# Substitutions in a minibinder against a histidine phosphatase family protein

The target is a histidine phosphatase family protein from Sphingobacteriia.

Target sequence: MNKIKIGLIVFLAAVALSCRTDAPAITTIYIVRHAEKDVSDPKNQDPELSSEGMERAEALADKLKEIKLDAAFATKYKRTSQTAYYSSKNSNIEIQNYDAHDFSGIAELVKTKHSGHKVLIVGHSNTVLELLEAFGAQRPLSALSDDDYDFFFELRVDPKGKAELKTLHYGKAHHSSIIK

Starting minibinder sequence: QSPFDGLSDNQRLEVIKQMLREMKKAKGGNNYTAEEVIAQLKKLGMKLSSDEEDDARSAVAELKKQ

Co-folded model of the target and the binder:
Amino acid sequence: MNKIKIGLIVFLAAVALSCRTDAPAITTIYIVRHAEKDVSDPKNQDPELSSEGMERAEALADKLKEIKLDAAFATKYKRTSQTAYYSSKNSNIEIQNYDAHDFSGIAELVKTKHSGHKVLIVGHSNTVLELLEAFGAQRPLSALSDDDYDFFFELRVDPKGKAELKTLHYGKAHHSSIIK
Amino acid sequence: QSPFDGLSDNQRLEVIKQMLREMKKAKGGNNYTAEEVIAQLKKLGMKLSSDEEDDARSAVAELKKQ
């Protein structure tokens, strides 16, 4: 009788302790366009960041300096991985590749493999707004222009998939004033 | 007033891919280039961003691997 009651109490305490794991957490996704690219050679189809772009990549790491990233994603283009470089080094993570136009694929990967995590995704002027929509946010703009480099999109996604978006800027100002 | 001004980014990507398909049909084999696709789209009044030009180059490269 007493051994059975003691074993049940220890079992219930162990179950209660394991049930004290993390509450369902908010997944935070930071989305930016790649920084400014080197345009000195018009025949180079995969240019690196310019010196201005490298400064922007450093400014991104400064914007995220209080954040420990769990993952970083870049496309096949050098400029996207270089934009994430300092941020990924600060968090001691490797940059993973994704298909720039597979919006549902990257969104599903983040939702399933990075629930409760903090994730950086670097994309392109014609992909970053689609990424926001793939995570369930409303587009804050109709389009990014070719001159829009300083947008910092912060998505917060709850465990049920509800997305809240903050549209911010980072680093040196670099965006078109035509779309207000 | 361009017929492209009201298109979404995804619809613009489909326009680029459709131009590539038309050019392959007209030229045959691998006798088309990304710069020809880009030039023809510009001639039709599409203002492509640098990212959209890279999408055209990627689509041509992918199609030539098939």
């Amino acid at each position: 009788m007493n051994k059975i009651k003691i074993g049940l109490i220890v079992f219930l305490a162990a179950v209660a302790l394991s049930c004290r794991t993390d509450a369902p957490a908010i997944t935070t996704i930071y989305i930016v366009r790649h920084a400014e690219k080197d345009v000195s050679d018009p025949k180079n189809q995969d240019p690196e960041l310019s010196s201005e772009g490298m400064e922007r990549a450093e400014a991104l790491a400064d914007k995220l300096k209080e954040i420990k990233l769990d993952a970083a994603f870049a496309t096949k283009y050098k400029r996207t991985s270089q934009t994430a470089y300092y941020s990924s080094k600060n968090s001691n993570i490797e940059i993973q590749n994704y298909d720039a136009h597979d919006f549902s694929g990257i969104a599903e990967l983040v939702k399933t493999k990075h629930s409760g995590h903090k994730v950086l995704i670097v994309g392109h002027s014609n992909t970053v707004l689609e990424l926001l929509e793939a995570f369930g946010a409303q587009r804050p703009l109709s389009a990014l222009s070719d001159d829009d480099y300083d947008f910092f999109f912060e998505l917060r996604v709850d465990p049920k998939g509800k997305a809240e978006l903050k549209t911010l800027h980072y680093g040196k100002a670099h965006h078109s004033s035509i779309i207000k | 007033q361009s017929p492209f001004d009201g298109l979404s980014d995804n619809q613009r990507l489909e326009v680029i891919k459709q131009m590539l398909r038309e050019m392959k049909k007209a030229k045959g084999g691998n006798n088309y280039t990304a710069e020809e696709v880009i030039a023809q789209l510009k001639k039709l009044g599409m203002k492509l961003s640098s990212d959209e030009e890279d999408d055209a180059r990627s689509a041509v490269a992918e199609l030539k691997k098939q």

Every structure and outcome here is a computed prediction, with no experiment to confirm it.

## 1. E35S

Q: Does E35S, in the binder's second helix, damage binding?

A: It does; predicted binding suffers. Binder E35 only grazes target Q45, and with serine the binder cannot be placed reliably on the target. So faint a contact does not explain the loss. The starting sequence remains the working design.

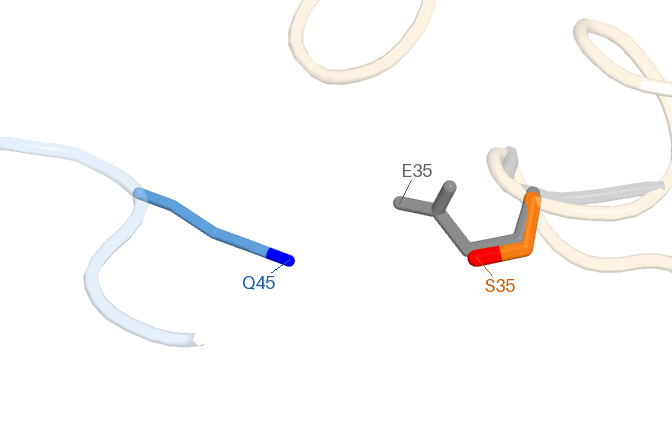
E35S overlaid on the working design's pose near target Q45, with the old side chain gray, the new one orange and target residues blue. The close-ups each come from a single predicted structure, whose polar contacts are dashed; a bond that most other predictions lack is treated as absent in the text.

## 2. S50T

Q: Is the S50T candidate, altered in the third helix, a stronger binder?

A: No, it is predicted to be weaker. Binder S50 hydrogen-bonds to target D146 through both backbone and side chain. Threonine keeps the hydroxyl, yet its binding arrangement is uncertain, perhaps because the added methyl group crowds the start of the helix. Serine stays.

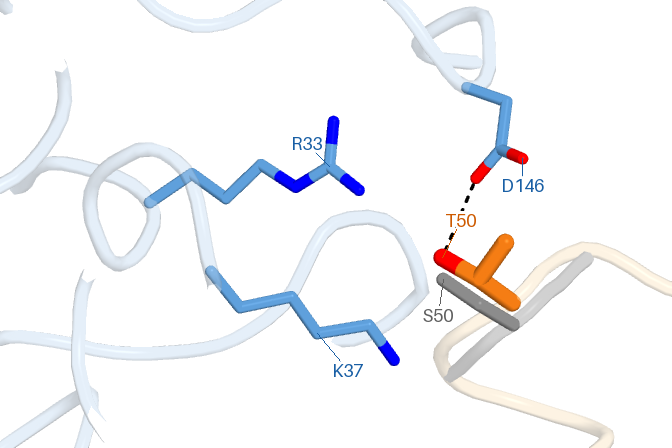
S50T with target R33, K37 and D146.

## 3. S50R

Q: Does the S50R candidate hold on to the target more tightly?

A: Seemingly not; its modelled grip loosens greatly, and no dependable complex emerges. Arginine could in principle pair with target D146, but it lacks the hydroxyl and brings positive charge near target R33 and K37. Together with threonine, it suggests that this spot prefers the small serine, which is retained.

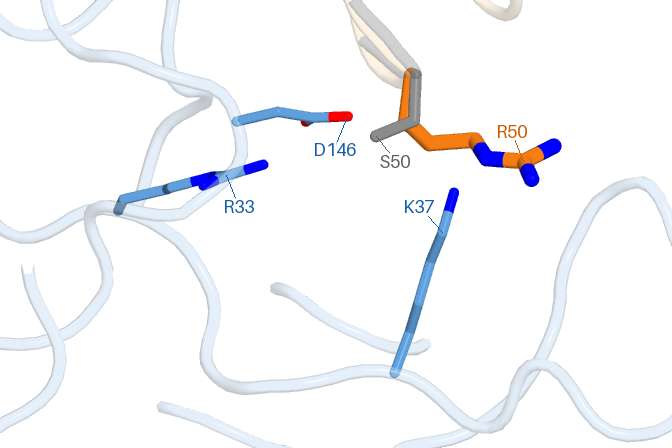
S50R overlaid on the working design's pose, with target R33, K37 and D146.

## 4. D51E

Q: How does D51E, in the third helix, stack up against the working design?

A: Far behind it on predicted binding. Binder D51 forms salt bridges with target R33 and R79 and hydrogen bonds with target H34, H124 and S125. This basic, polar pocket suits a carboxylate, yet the glutamate candidate finds no clear placement. Its extra methylene probably pushes the charge out of register with those partners. Aspartate stays.

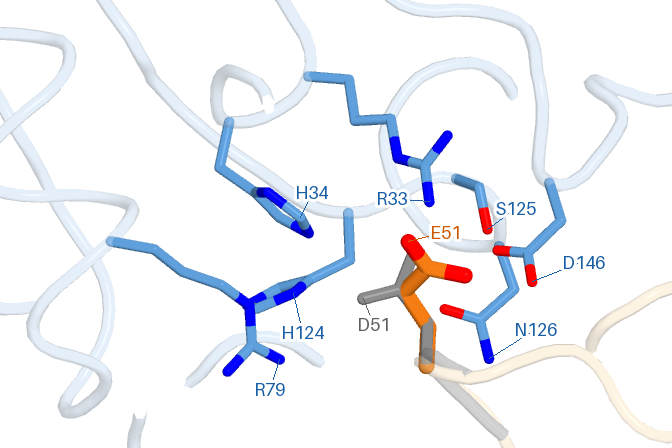
D51E overlaid on the working design's pose, among target residues including R33, H34, R79, H124 and S125.

## 5. L13Y

Q: At a best estimate, does L13Y, in the first helix, strengthen, weaken or preserve binding?

A: It strengthens binding, by this prediction. Binder L13 rests against target H101, and tyrosine keeps that contact, possibly offering the histidine ring a better, aromatic surface. Elsewhere, the backbone of binder D9 gains a hydrogen bond to target E130 and binder E52 settles against target N126, while binder S49 leaves target D146. L13Y joins the working design.

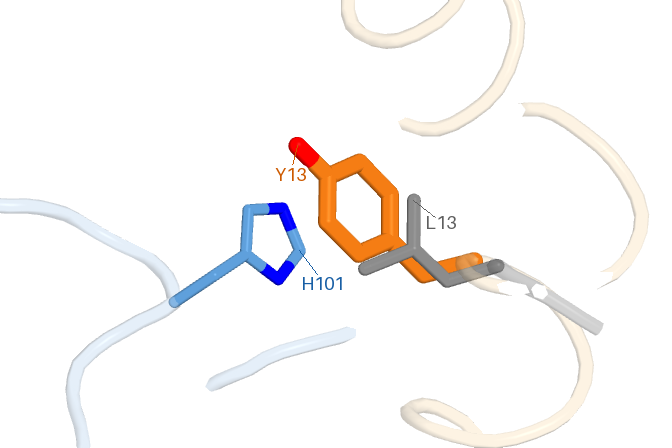
L13Y beside target H101.

## 6. S8T

Q: Does S8T, in the loop before the first helix, harm binding?

A: It doesn't; computed binding is about unchanged. Serine and threonine both just brush target E130, so the extra methyl group seems to have little to disturb or contribute at this edge of the interface. The working design keeps S8.

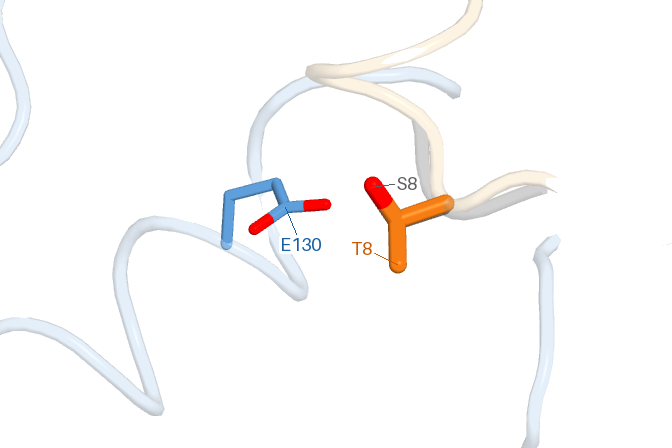
S8T near target E130.

## 7. D55T

Q: Does D55T, in the third helix, make a stronger binder?

A: No, the prediction is a weaker one. Binder D55 hydrogen-bonds to target H101 and N126. Threonine preserves the bond to N126 but merely leans on H101. A short, neutral side chain apparently links these partners less well than a carboxylate, and the substitution is dropped.

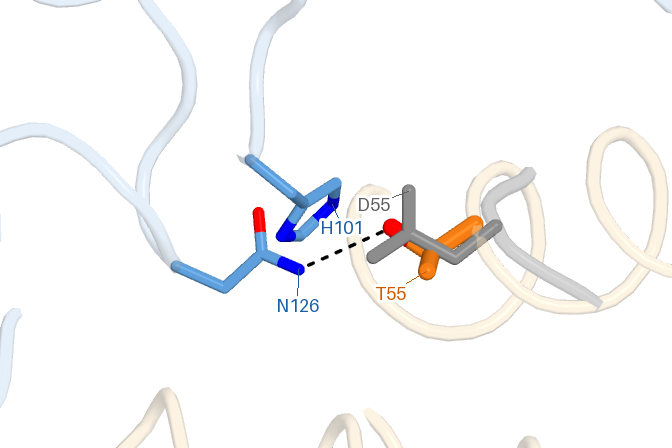
D55T with target H101 and N126.

## 8. L48Y

Q: Does L48Y, in the loop before the third helix, tighten the binder's hold?

A: Seemingly not; the predicted hold is much looser. Binder L48 has no consistent contact with the target, and the tyrosine candidate cannot be positioned with confidence, so contacts offer no explanation. The larger ring may disturb the binder's own packing. Leucine stays.

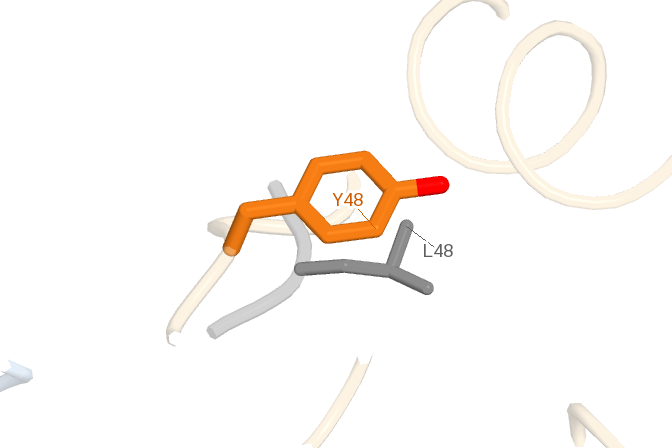
L48Y, with no target residue close enough to be drawn.

## 9. D51E with Y13 present

Q: How does D51E compare with the working design now that both carry L13Y?

A: It falls far behind in modelled binding. Binder D51 still pairs with target R33 and R79 and bonds to target H34, H124 and S125, whereas glutamate again leaves the complex uncertain. The change in the first helix does not appear to make this pocket more tolerant of length, and D51 is retained.

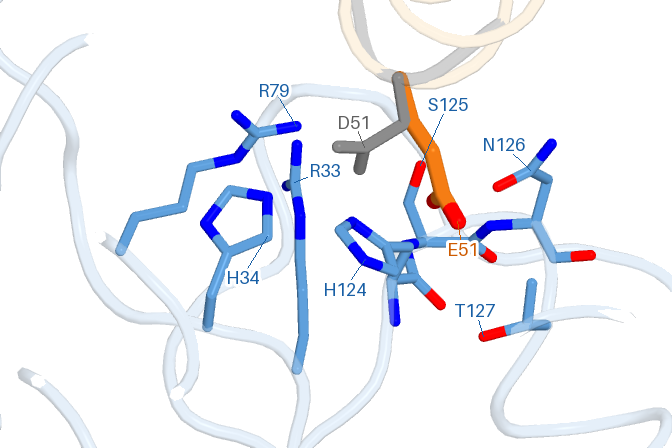
D51E overlaid on the working design's pose, with target residues including R33, H34, R79, H124 and T127.

## 10. D55E

Q: Is D55E expected to strengthen, weaken or preserve binding?

A: Strengthen it, by this estimate. Like aspartate, binder E55 hydrogen-bonds to target H101 and N126. Meanwhile, binder D51 loses its hydrogen bond to target H124, and the backbone of binder D54 loses its bond to target Y77. The contacts alone do not explain the gain, though the longer side chain may reach the same partners with less strain. D55E is carried forward alongside L13Y.

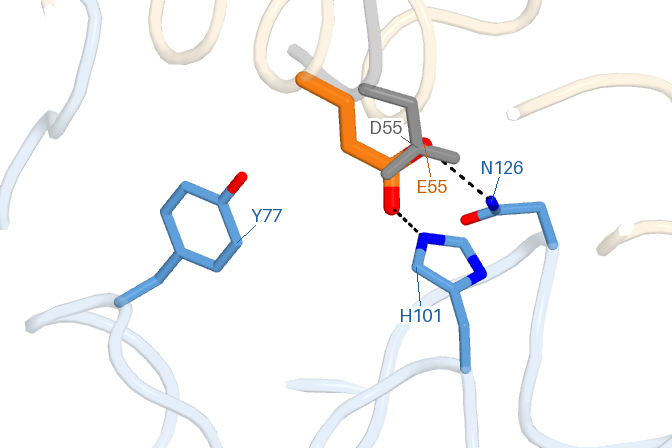
D55E with target Y77, H101 and N126.

## 11. D51S

Q: Does D51S damage binding to the target?

A: It does; predicted binding suffers badly. Serine is too short and lacks the charge to reproduce the salt bridges from binder D51 to target R33 and R79, and no reliable binding mode appears. Since glutamate also fares poorly, the pocket probably requires both the charge and the length of aspartate. The working design is unchanged.

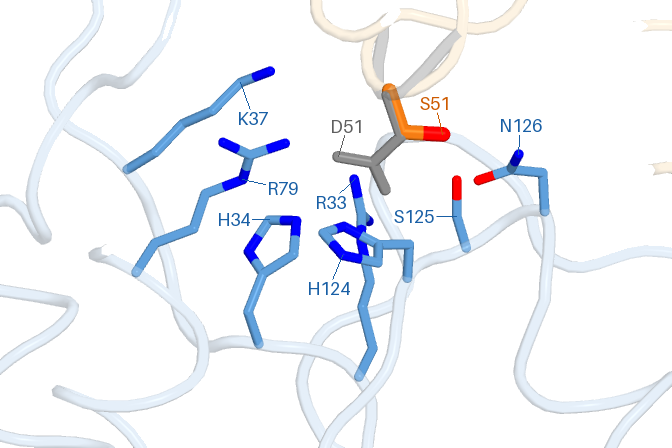
D51S overlaid on the working design's pose, with target residues including R33, H34, K37, R79 and S125.

## 12. N10S

Q: Is the N10S candidate, altered in the first helix, a stronger binder?

A: No, it is predicted to bind about as well. Binder N10 only skims target H101 and F103, while serine hydrogen-bonds to target E130 through backbone and side chain. However, neighboring binder D9 gives up its hydrogen bonds to target H101 and N126 and its contact with target F103. It now rests against N126, close to the like charge of E130. The gains and losses may cancel, and N10 stays.

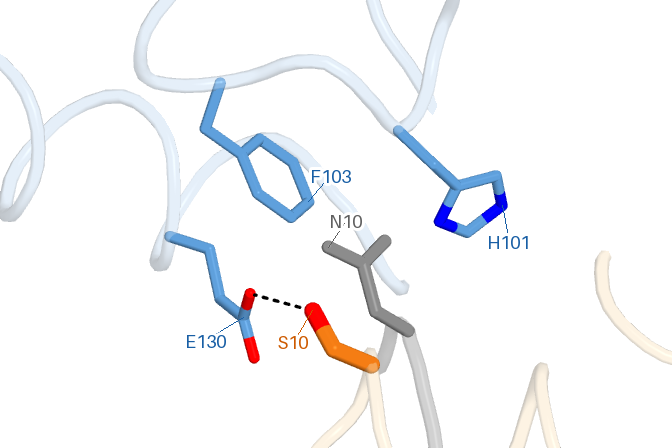
N10S with target H101, F103 and E130.

## 13. D9W

Q: Does the D9W candidate, altered at the start of the first helix, grip the target more tightly?

A: Seemingly not; its computed grip is far weaker. Binder D9 hydrogen-bonds to target H101 and N126, lies against target F103 and E130, and bonds to E130 through its own backbone. With tryptophan, the binder has no well-defined placement. The bulky ring likely cannot fit this largely polar spot, and the substitution is set aside.

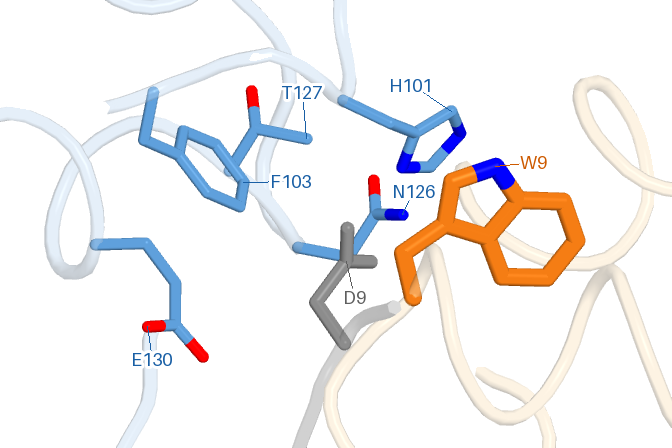
D9W overlaid on the working design's pose, with target H101, F103, N126, T127 and E130.

## 14. R57N

Q: Where does R57N, in the third helix, stand against the working design?

A: Behind it on predicted binding. Binder R57 hydrogen-bonds to the backbone of target P42 and lies along target K43 and Q45. Asparagine keeps only the Q45 contact, probably because it is too short to span this target loop. Binder D9 also loses its hydrogen bonds to target H101 and N126, and new packing elsewhere, such as binder N10 against target F103, does not appear to compensate. Arginine stays.

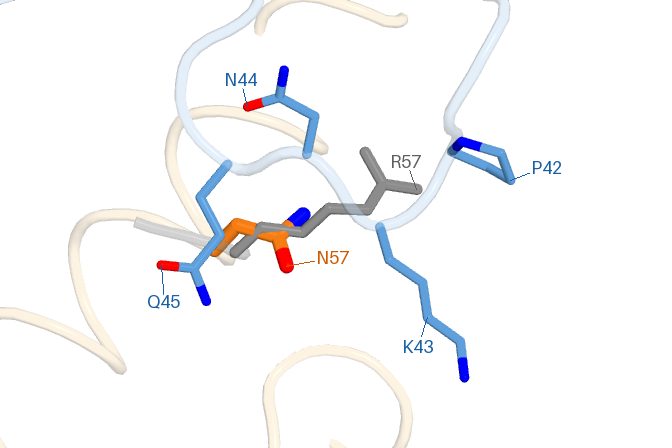
R57N with target P42, K43, N44 and Q45.

## 15. D9S

Q: What is the best estimate for D9S: does it strengthen, weaken or preserve binding?

A: It strengthens binding greatly, by this prediction. Binder S9 hydrogen-bonds to the backbone of target N126 and stays against target E130, giving up aspartate's contacts with target H101 and F103. Binder N10 takes over there, bonding to H101 and nestling against both rings. A small, neutral side chain plausibly avoids both repulsion from E130 and the crowding suggested by tryptophan, while leaving room for N10. D9S enters the working design.

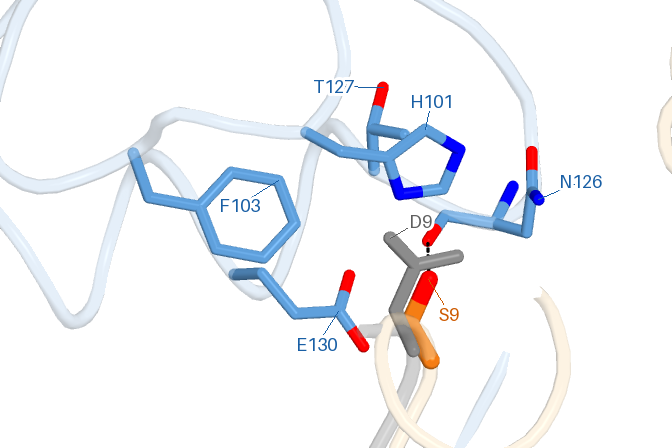
D9S with target H101, F103, N126, T127 and E130.

## What this target wants from a binder

The best design overall carries D9S+L13Y+D55E. It is predicted to bind far better than the start, and its interface is modelled with confidence.

Final sequence: QSPFDGLSSNQRYEVIKQMLREMKKAKGGNNYTAEEVIAQLKKLGMKLSSDEEDEARSAVAELKKQ

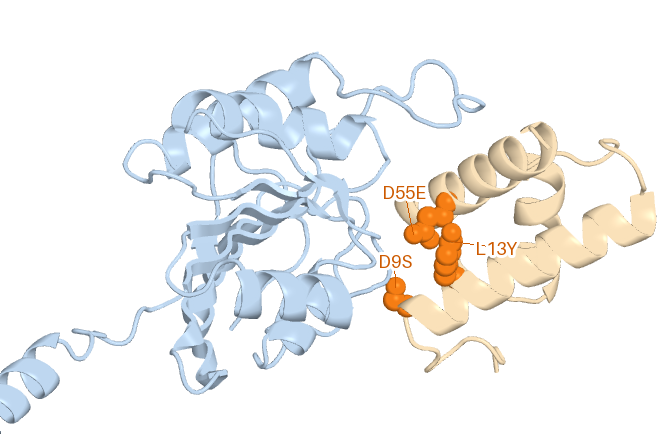
The whole final complex, with the target pale blue, the binder pale orange and the side chains of D9S+L13Y+D55E as orange spheres.

The predictions favor an aspartate at binder position 51 as the anchor, paired with target R33 and R79 and hydrogen-bonded to target H34 and S125. Along the same helix, they favor a small serine at 50 beside target K37 and D146, a glutamate at 55 linking target H101 and N126, and a long arginine at 57 reaching target P42 and Q45. Binder D54 adds salt bridges to target K37 and R79, although no candidate tests it.

In the binder's first helix, the predictions favor a small, neutral serine at 9 next to target N126 and E130, and an aromatic tyrosine at 13 against target H101. Binder position 8 accepts serine or threonine. Position 10 tolerates serine while D9 is present, but that may not hold once binder N10 engages target H101 and F103.

The largest predicted losses come from lengthening or neutralizing binder D51, or from placing tryptophan at 9, tyrosine at 48 or arginine at 50. Serine at 35, threonine at 50 or 55, and asparagine at 57 cost less, but the predictions favor avoiding them too.